Side-chain replacements in a minibinder against ribosomal protein uL29

The target was large ribosomal subunit protein uL29 from Propionibacteriaceae.

Target sequence: MADTATAADLRAMSRDELNGKVTELKEELFSLRFQAATGQLQNTARLRGARKDIARVYTVLQERNLGIIEEPESK

Starting binder sequence: PSRIEREIRELKRMAREQEPEGGGEEARALRSLLEDMQRFLREMPEDEAALRVLERFVRMPRRFLRRRRRELRRRRRRRRRRR

In silico complex, binder last:
Amino acid sequence: MADTATAADLRAMSRDELNGKVTELKEELFSLRFQAATGQLQNTARLRGARKDIARVYTVLQERNLGIIEEPESK
Amino acid sequence: PSRIEREIRELKRMAREQEPEGGGEEARALRSLLEDMQRFLREMPEDEAALRVLERFVRMPRRFLRRRRRELRRRRRRRRRRR
């Protein structure tokens, strides 16, 4: 299904692409949490993975905001 | 506040009312989920993609909580009336 993006992959994305990634991962996370809340979730490892994926994206966004890394060439 | 934010607040209230009832663990978990959805909305104000995700997804906890409220109301009526 969807593969986990590495930090290097994320750092190559524009801010718009990173925000889109956050939105995508949040939708997945909300779905997994609903399944967990209603007793339907079998794969709890994916829930932890989704949280880590989102944290990675936020970390890159924060690095961008602090000027630690530069925005890639705009598209 | 926006229409979706008002609905999230309404659903959080509904979940809180259901938490002390038997089987309230699901309602508590859904309230926590709704809190996270509200934070996401506040992080990305005026982001149309985020709004569409929230509007689409809110239907699931809404359906669950409304259904459970009906069930709890039926149980209370039966318990109060002897018949």

All structures and outcomes described here were predicted by computation, and none was verified by measurement.

For Ser32Asp and Val53Glu in the binder, predicted binding to the target was far lower. Ser32, on helix 2, had hydrogen-bonded to target Arg33, and Val53, on helix 3, had rested against target Glu27. The new design could not be placed reliably. A carboxylate beside target Glu27 may have been repelled, though neither replacement was tested alone. The starting design remained the running best.

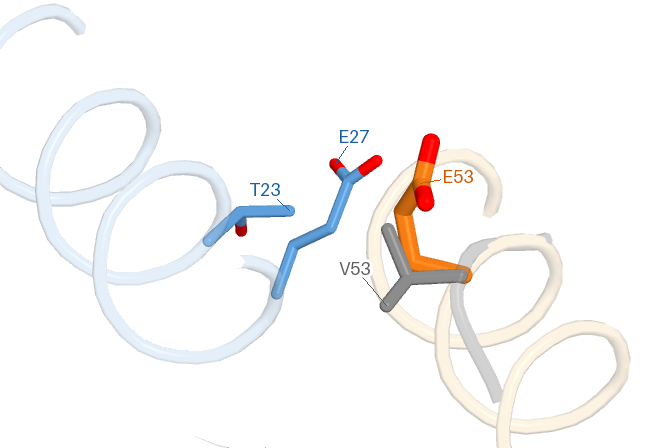
Val53Glu near target Thr23 and Glu27, with the old side chain in gray, the new one in orange and target residues in blue. Each close-up shows one of several predicted models, with close polar atoms joined by dashes; the description keeps to bonds found in a majority of the models.

The computed verdict on Leu33Gln and Ala49Trp in the binder was much worse binding, and both were dropped. Leu33 had nestled among target Phe30, Arg33 and Phe34, whereas Ala49 had only grazed target Thr23. No dependable complex emerged, but a polar amide would plausibly suit that aromatic patch less well than leucine.

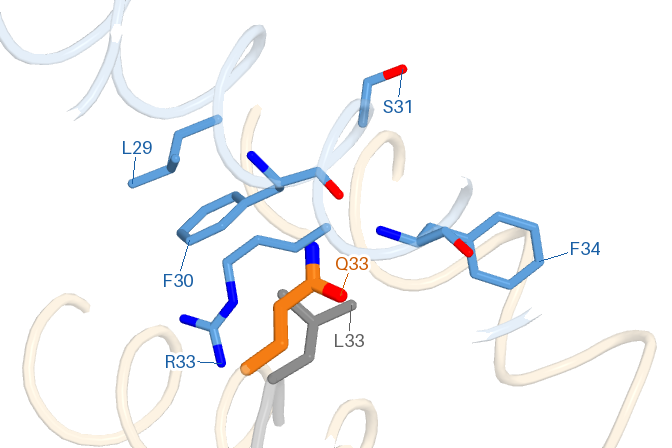
Leu33Gln laid onto the earlier pose, with target Leu29, Phe30, Ser31, Arg33 and Phe34.

Versus the running best, the design with Ser32Gln and Asp36Gln was predicted to bind far worse and was set aside. Both original residues had engaged target Arg33, Ser32 by a hydrogen bond and Asp36 by packing and a salt bridge. The new binding mode was uncertain. Neutral glutamine cannot form that salt bridge, which may have contributed.

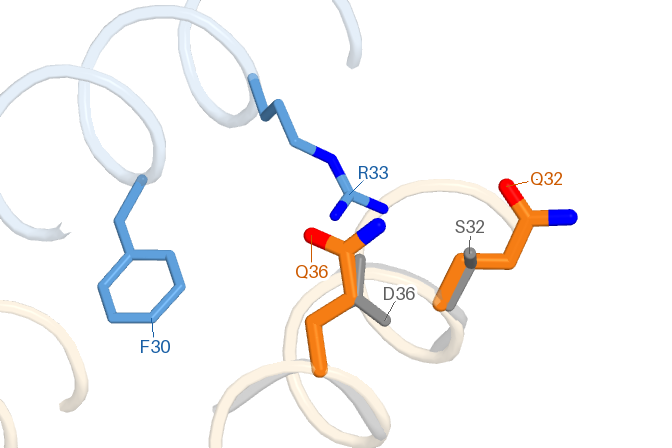
Asp36Gln and Ser32Gln laid onto the earlier pose, with target Phe30 and Arg33.

Put simply, Phe40Leu and Phe57Tyr made the modelled binder stick far less tightly, and neither was kept. Phe40 had lain across target Thr23, Lys26 and Phe30, and Phe57 across target Phe30, Ser31 and Phe34. Without a trustworthy structure, reduced coverage by leucine and an awkwardly buried tyrosine hydroxyl both remained possible explanations.

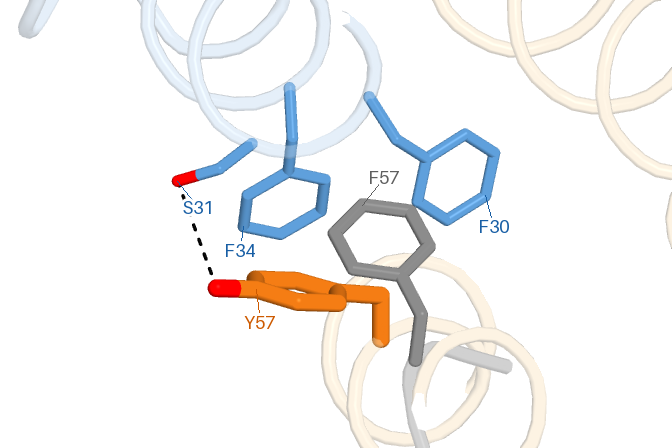
Phe57Tyr beside target Phe30, Ser31 and Phe34.

With Ser32Leu and Asp36Glu, predicted affinity was greatly diminished versus the running best, which stood. Leu32 only brushed target Arg33, where serine had made a hydrogen bond. Glu36 kept the salt bridge to target Arg33, though not the packing, added another to target Lys26 and touched target Leu29. Binder Glu43 also settled against target Tyr58. These extra contacts evidently did not compensate, perhaps because the shorter original pair fitted the arginine better.

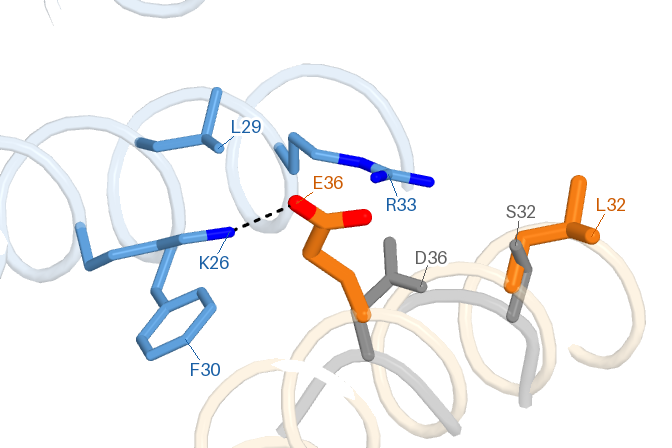
Asp36Glu and Ser32Leu with target Lys26, Leu29, Phe30 and Arg33.

For Leu33Asp and Ala50His, expected binding was far lower, and the design was discarded. Ala50 had scarcely reached target Thr23, while Leu33 had sat against target Phe30, Arg33 and Phe34. The new contacts could not be established. As with glutamine earlier, a polar group in place of this leucine was the likelier culprit, since burying a charge against nonpolar rings is costly.

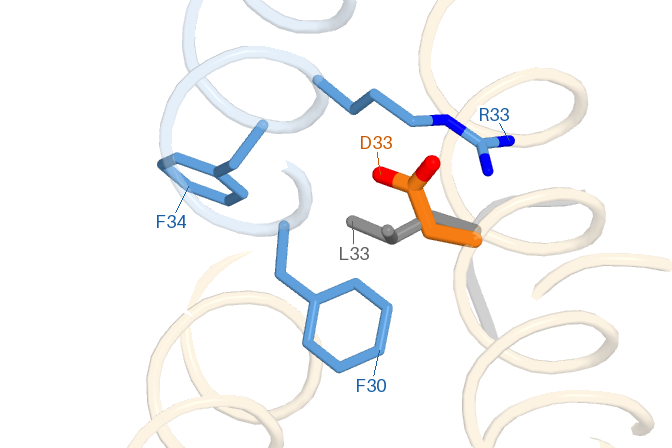
Leu33Asp laid onto the earlier pose, with target Phe30, Arg33 and Phe34.

The computed verdict on Phe57Met and Met60Arg in the binder was improved binding, and this design became the running best. Met57 kept the contacts with target Phe30 and Ser31 and traded target Phe34 for Glu27. Arg60 lay against target Phe34, as methionine had, while binder Met44 lost touch with target Asn19. Flexible methionine may follow the target helix more closely, and arginine can cover a ring while keeping its charge near water, but the gain could not be assigned to either alone.

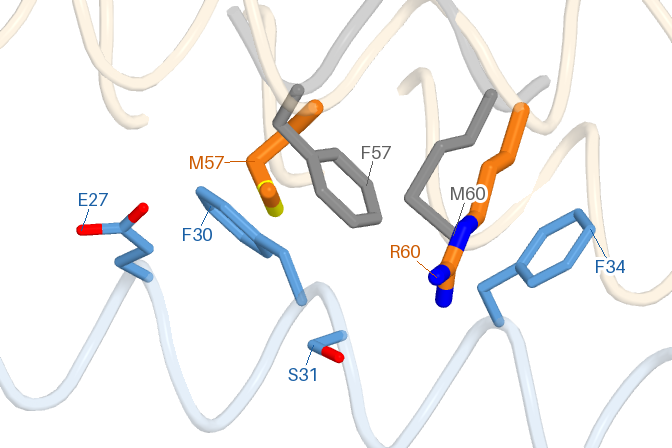
Phe57Met and Met60Arg with target Glu27, Phe30, Ser31 and Phe34.

Versus the running best, the design with Ala49Met and Leu54Phe was predicted to bind about equally well and was not adopted. Ala49 and Leu54 had only skimmed target Thr23 and Phe30, respectively, and neither new side chain made a lasting contact. Binder Asp36 gained contact with target Phe30, and binder Met57 exchanged target Ser31 for Lys26. The hydrogen bond from Ser32 to target Arg33 disappeared, suggesting that it was not indispensable.

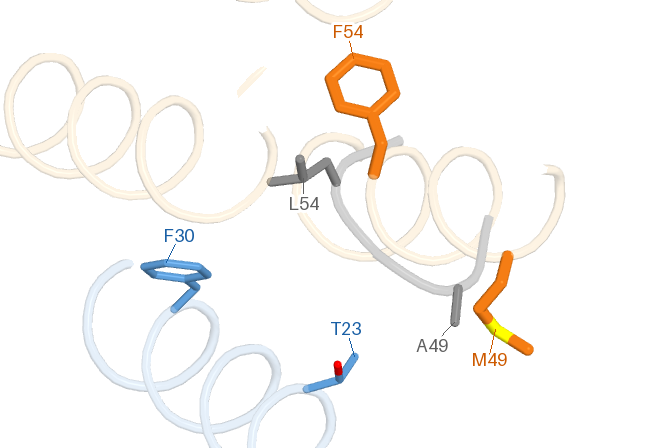
Ala49Met and Leu54Phe with target Thr23 and Phe30.

In short, Met37Leu and Arg56Lys were expected to make the binder stick much less tightly, so both were dropped. Leu37 still met target Phe30, but Lys56 did not maintain arginine's salt bridge to target Glu27, possibly for lack of reach. Binder Ser32, Phe40 and Met57 lost their respective contacts with target Arg33, Phe30 and Ser31, while binder Glu43 paired with target Lys26 and binder Pro61 reached target Phe30. Even conservative replacements appeared able to unsettle the wider interface.

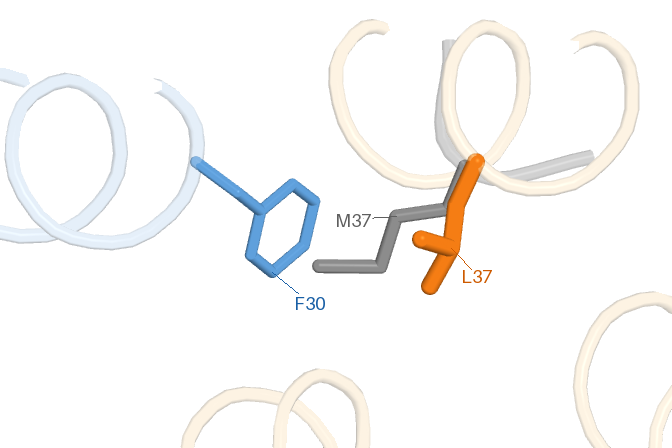
Met37Leu beside target Phe30.

With Gly24Val and Phe40Trp, predicted affinity was roughly retained, and the running best was unchanged. Binder position 24 made no consistent target contact before or after. Trp40 covered target Thr23, Lys26 and Phe30 just as phenylalanine had, so the site seemed to accept a larger ring without evident benefit.

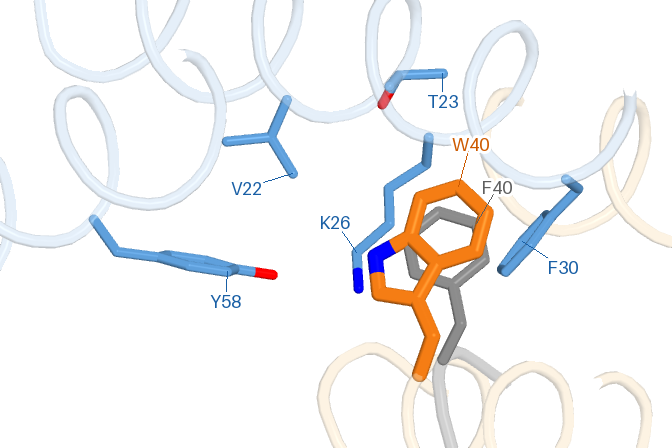
Phe40Trp with target Val22, Thr23, Lys26, Phe30 and Tyr58.

For Ala29Leu and Asp36Trp, modelled binding was far lower, and neither was carried forward. Ala29 had fitted against target Ala37, and Asp36 had paired with target Arg33. The design found no convincing position on the target. Crowding where the alanines had met, loss of the charge pair, or both could have been responsible.

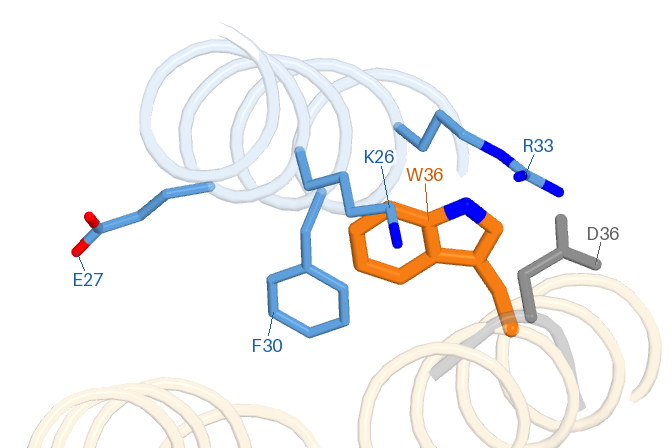
Asp36Trp with target Lys26, Glu27, Phe30 and Arg33.

The computed verdict on Phe40Trp and Glu43Asn in the binder was essentially steady binding, so the running best stood. Trp40 again preserved the contacts with target Thr23, Lys26 and Phe30. Asn43 gave up glutamate's hydrogen bond to target Tyr58 and found no other partner, implying that this bond mattered little, at least alongside Trp40.

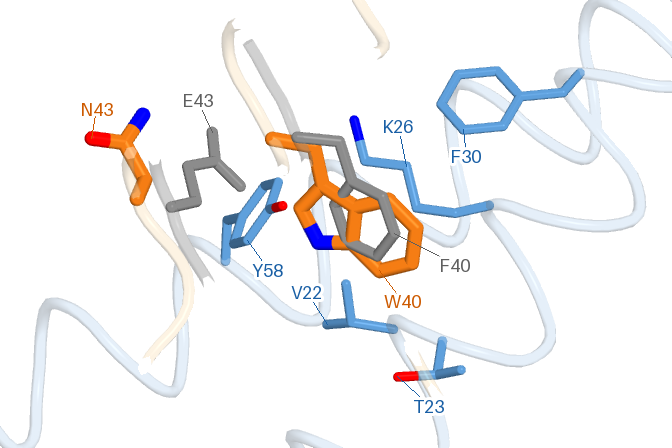
Phe40Trp and Glu43Asn with target Val22, Thr23, Lys26, Phe30 and Tyr58.

Versus the running best, the design with Leu30Lys and Phe64Trp was predicted to bind far worse and was rejected. Leu30 had pressed against target Phe34 and Ala37, and Phe64 against target Thr38. The new arrangement was too uncertain to read. Lysine may have brought charge into a nonpolar patch, and tryptophan may have been too bulky.

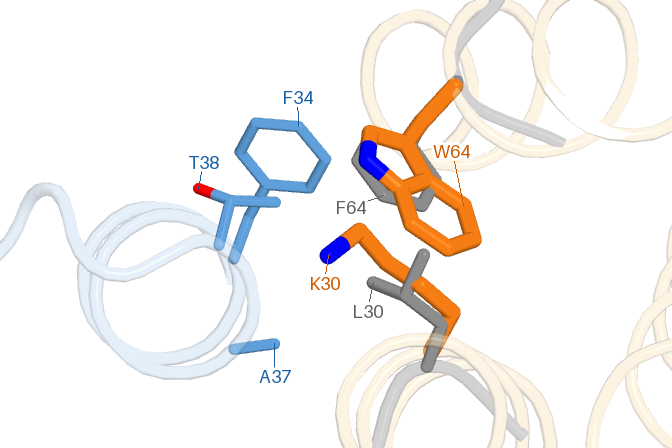
Phe64Trp and Leu30Lys laid onto the earlier pose, with target Phe34, Ala37 and Thr38.

Put simply, Met37Val and Ala49Tyr made the modelled binder stick less tightly, and they were not kept. Val37 stayed on target Phe30, and Tyr49 leaned on target Thr23, which alanine had hardly reached. Binder Arg60 gained a hydrogen bond to target Ser31, but Met57 left that serine and Ser32 lost its bond to target Arg33. Since designs with leucine and valine at position 37 both fell behind, unbranched methionine may fit best there, although neither replacement was isolated.

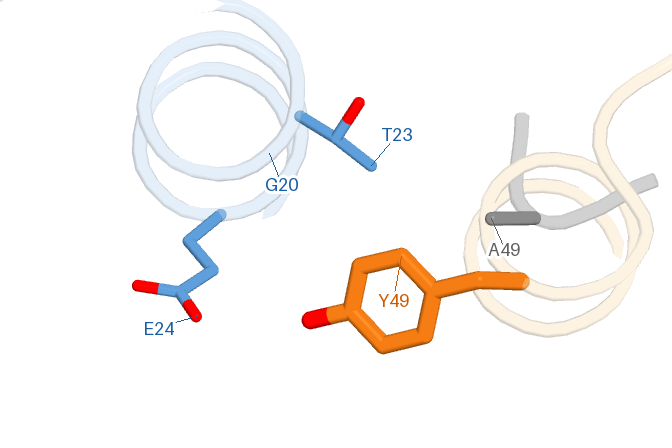
Ala49Tyr with target Gly20, Thr23 and Glu24.

With Arg9Asp and Leu51Ala, expected affinity stayed close to that of the running best, which was retained. Neither binder position, on helices 1 and 3 respectively, engaged the target consistently before or after. Binder Met44 and Leu54 came to rest on target Asn19 and Phe30, respectively, with no apparent benefit.

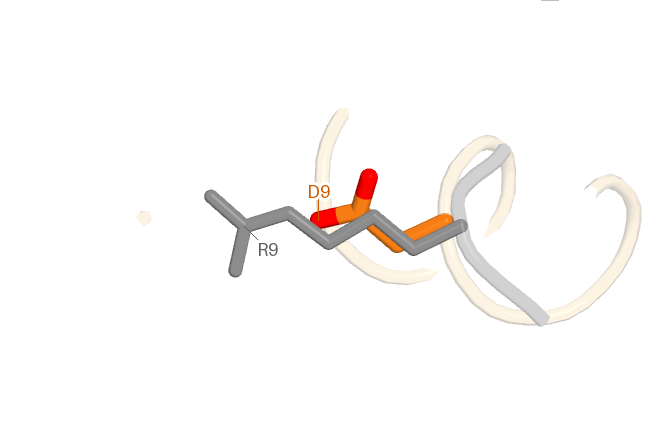
Arg9Asp, with no target residue near enough to be drawn.

For Met44His and Val53Tyr, predicted binding was far lower, and both were discarded. Met44, in a binder loop, had lightly touched target Thr23, and Val53 had sat against target Glu27. No reliable complex was obtained. Together with the earlier glutamate design, this suggested limited room at position 53, though the accompanying replacements could also have been responsible.

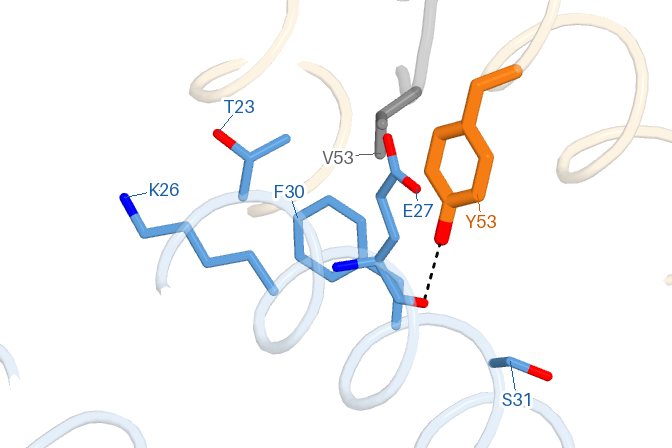
Val53Tyr with target Thr23, Lys26, Glu27, Phe30 and Ser31.

The computed verdict on Leu41His and Phe64His in the binder was improved binding, and this design became the running best. Position 41 made no persistent target contact with either side chain. Where Phe64 had touched target Thr38, His64 lay against target Phe34, and binder Met44 regained contact with target Asn19. The smaller, more polar ring may have sat more comfortably beside the target's phenylalanine, but an indirect contribution from His41 could not be excluded.

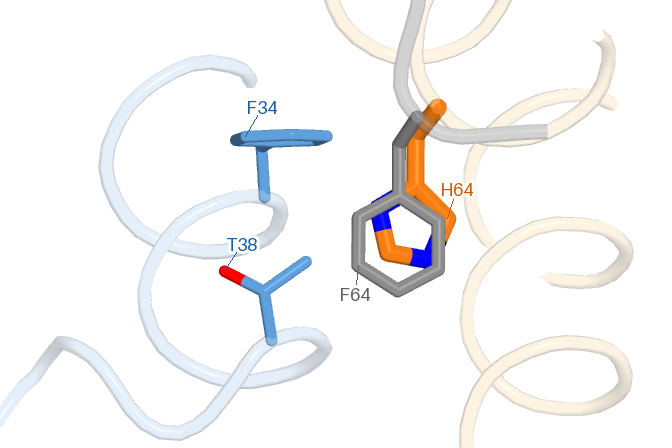
Phe64His with target Phe34 and Thr38.

Versus the running best, the design with Ala29Val and Glu43His was predicted to bind far worse and was dropped. Val29 still touched target Ala37, but His43 lost glutamate's hydrogen bond and packing with target Tyr58. Binder Leu30, Ser32 and Met44 parted from target Ala37, Arg33 and Asn19, respectively, while binder Asp36 gained contact with target Phe30. Because Glu43Asn had been tolerated and the Ala29Leu design had also fared badly, added bulk at position 29 seemed the more likely cause.

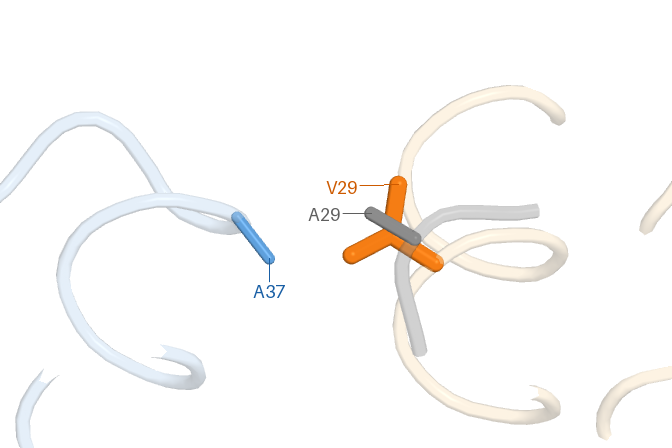
Ala29Val beside target Ala37.

The best design overall carried Leu41His, Phe57Met, Met60Arg and Phe64His. It was predicted to bind better than the start, with a confidently modelled interface.

Final binder sequence: PSRIEREIRELKRMAREQEPEGGGEEARALRSLLEDMQRFHREMPEDEAALRVLERMVRRPRRHLRRRRRELRRRRRRRRRRR

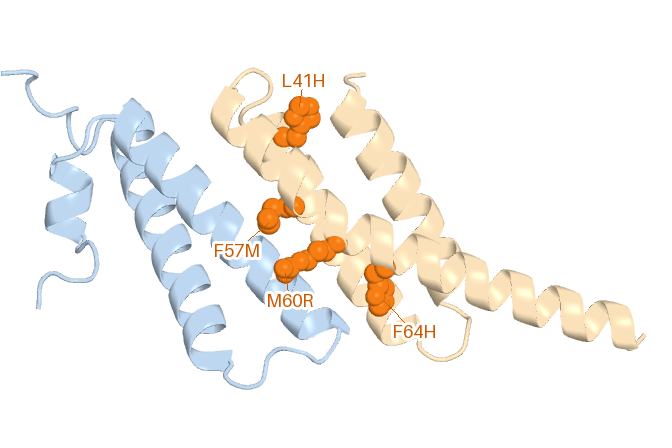
The whole final complex, with the target in pale blue, the binder in pale orange and side chains that differ from the start as orange spheres.

The predictions favored a binder whose helices 2 and 3 surrounded target Phe30 and Phe34 with mostly nonpolar side chains: Leu30, Leu33, Met37, Pro61 and an aromatic residue, phenylalanine or tryptophan, at position 40. Around this core they favored salt bridges from binder Asp36 to target Arg33 and from binder Arg56 to target Glu27, along with compact residues at binder Ala29, Ser32 and Val53. Predicted gains came in pairs, flexible Met57 with Arg60 and His41 with His64, with both Arg60 and His64 lying against target Phe34.

The predictions disfavored designs with polar or charged replacements for binder Leu30 or Leu33, larger residues at positions 29, 32 or 53, branched ones at 37, or even like-charged substitutes for Asp36 and Arg56. Leu40 with Tyr57 also fared poorly. Each preference was inferred from paired replacements, and additional contacts alone were no guide to stronger predicted binding.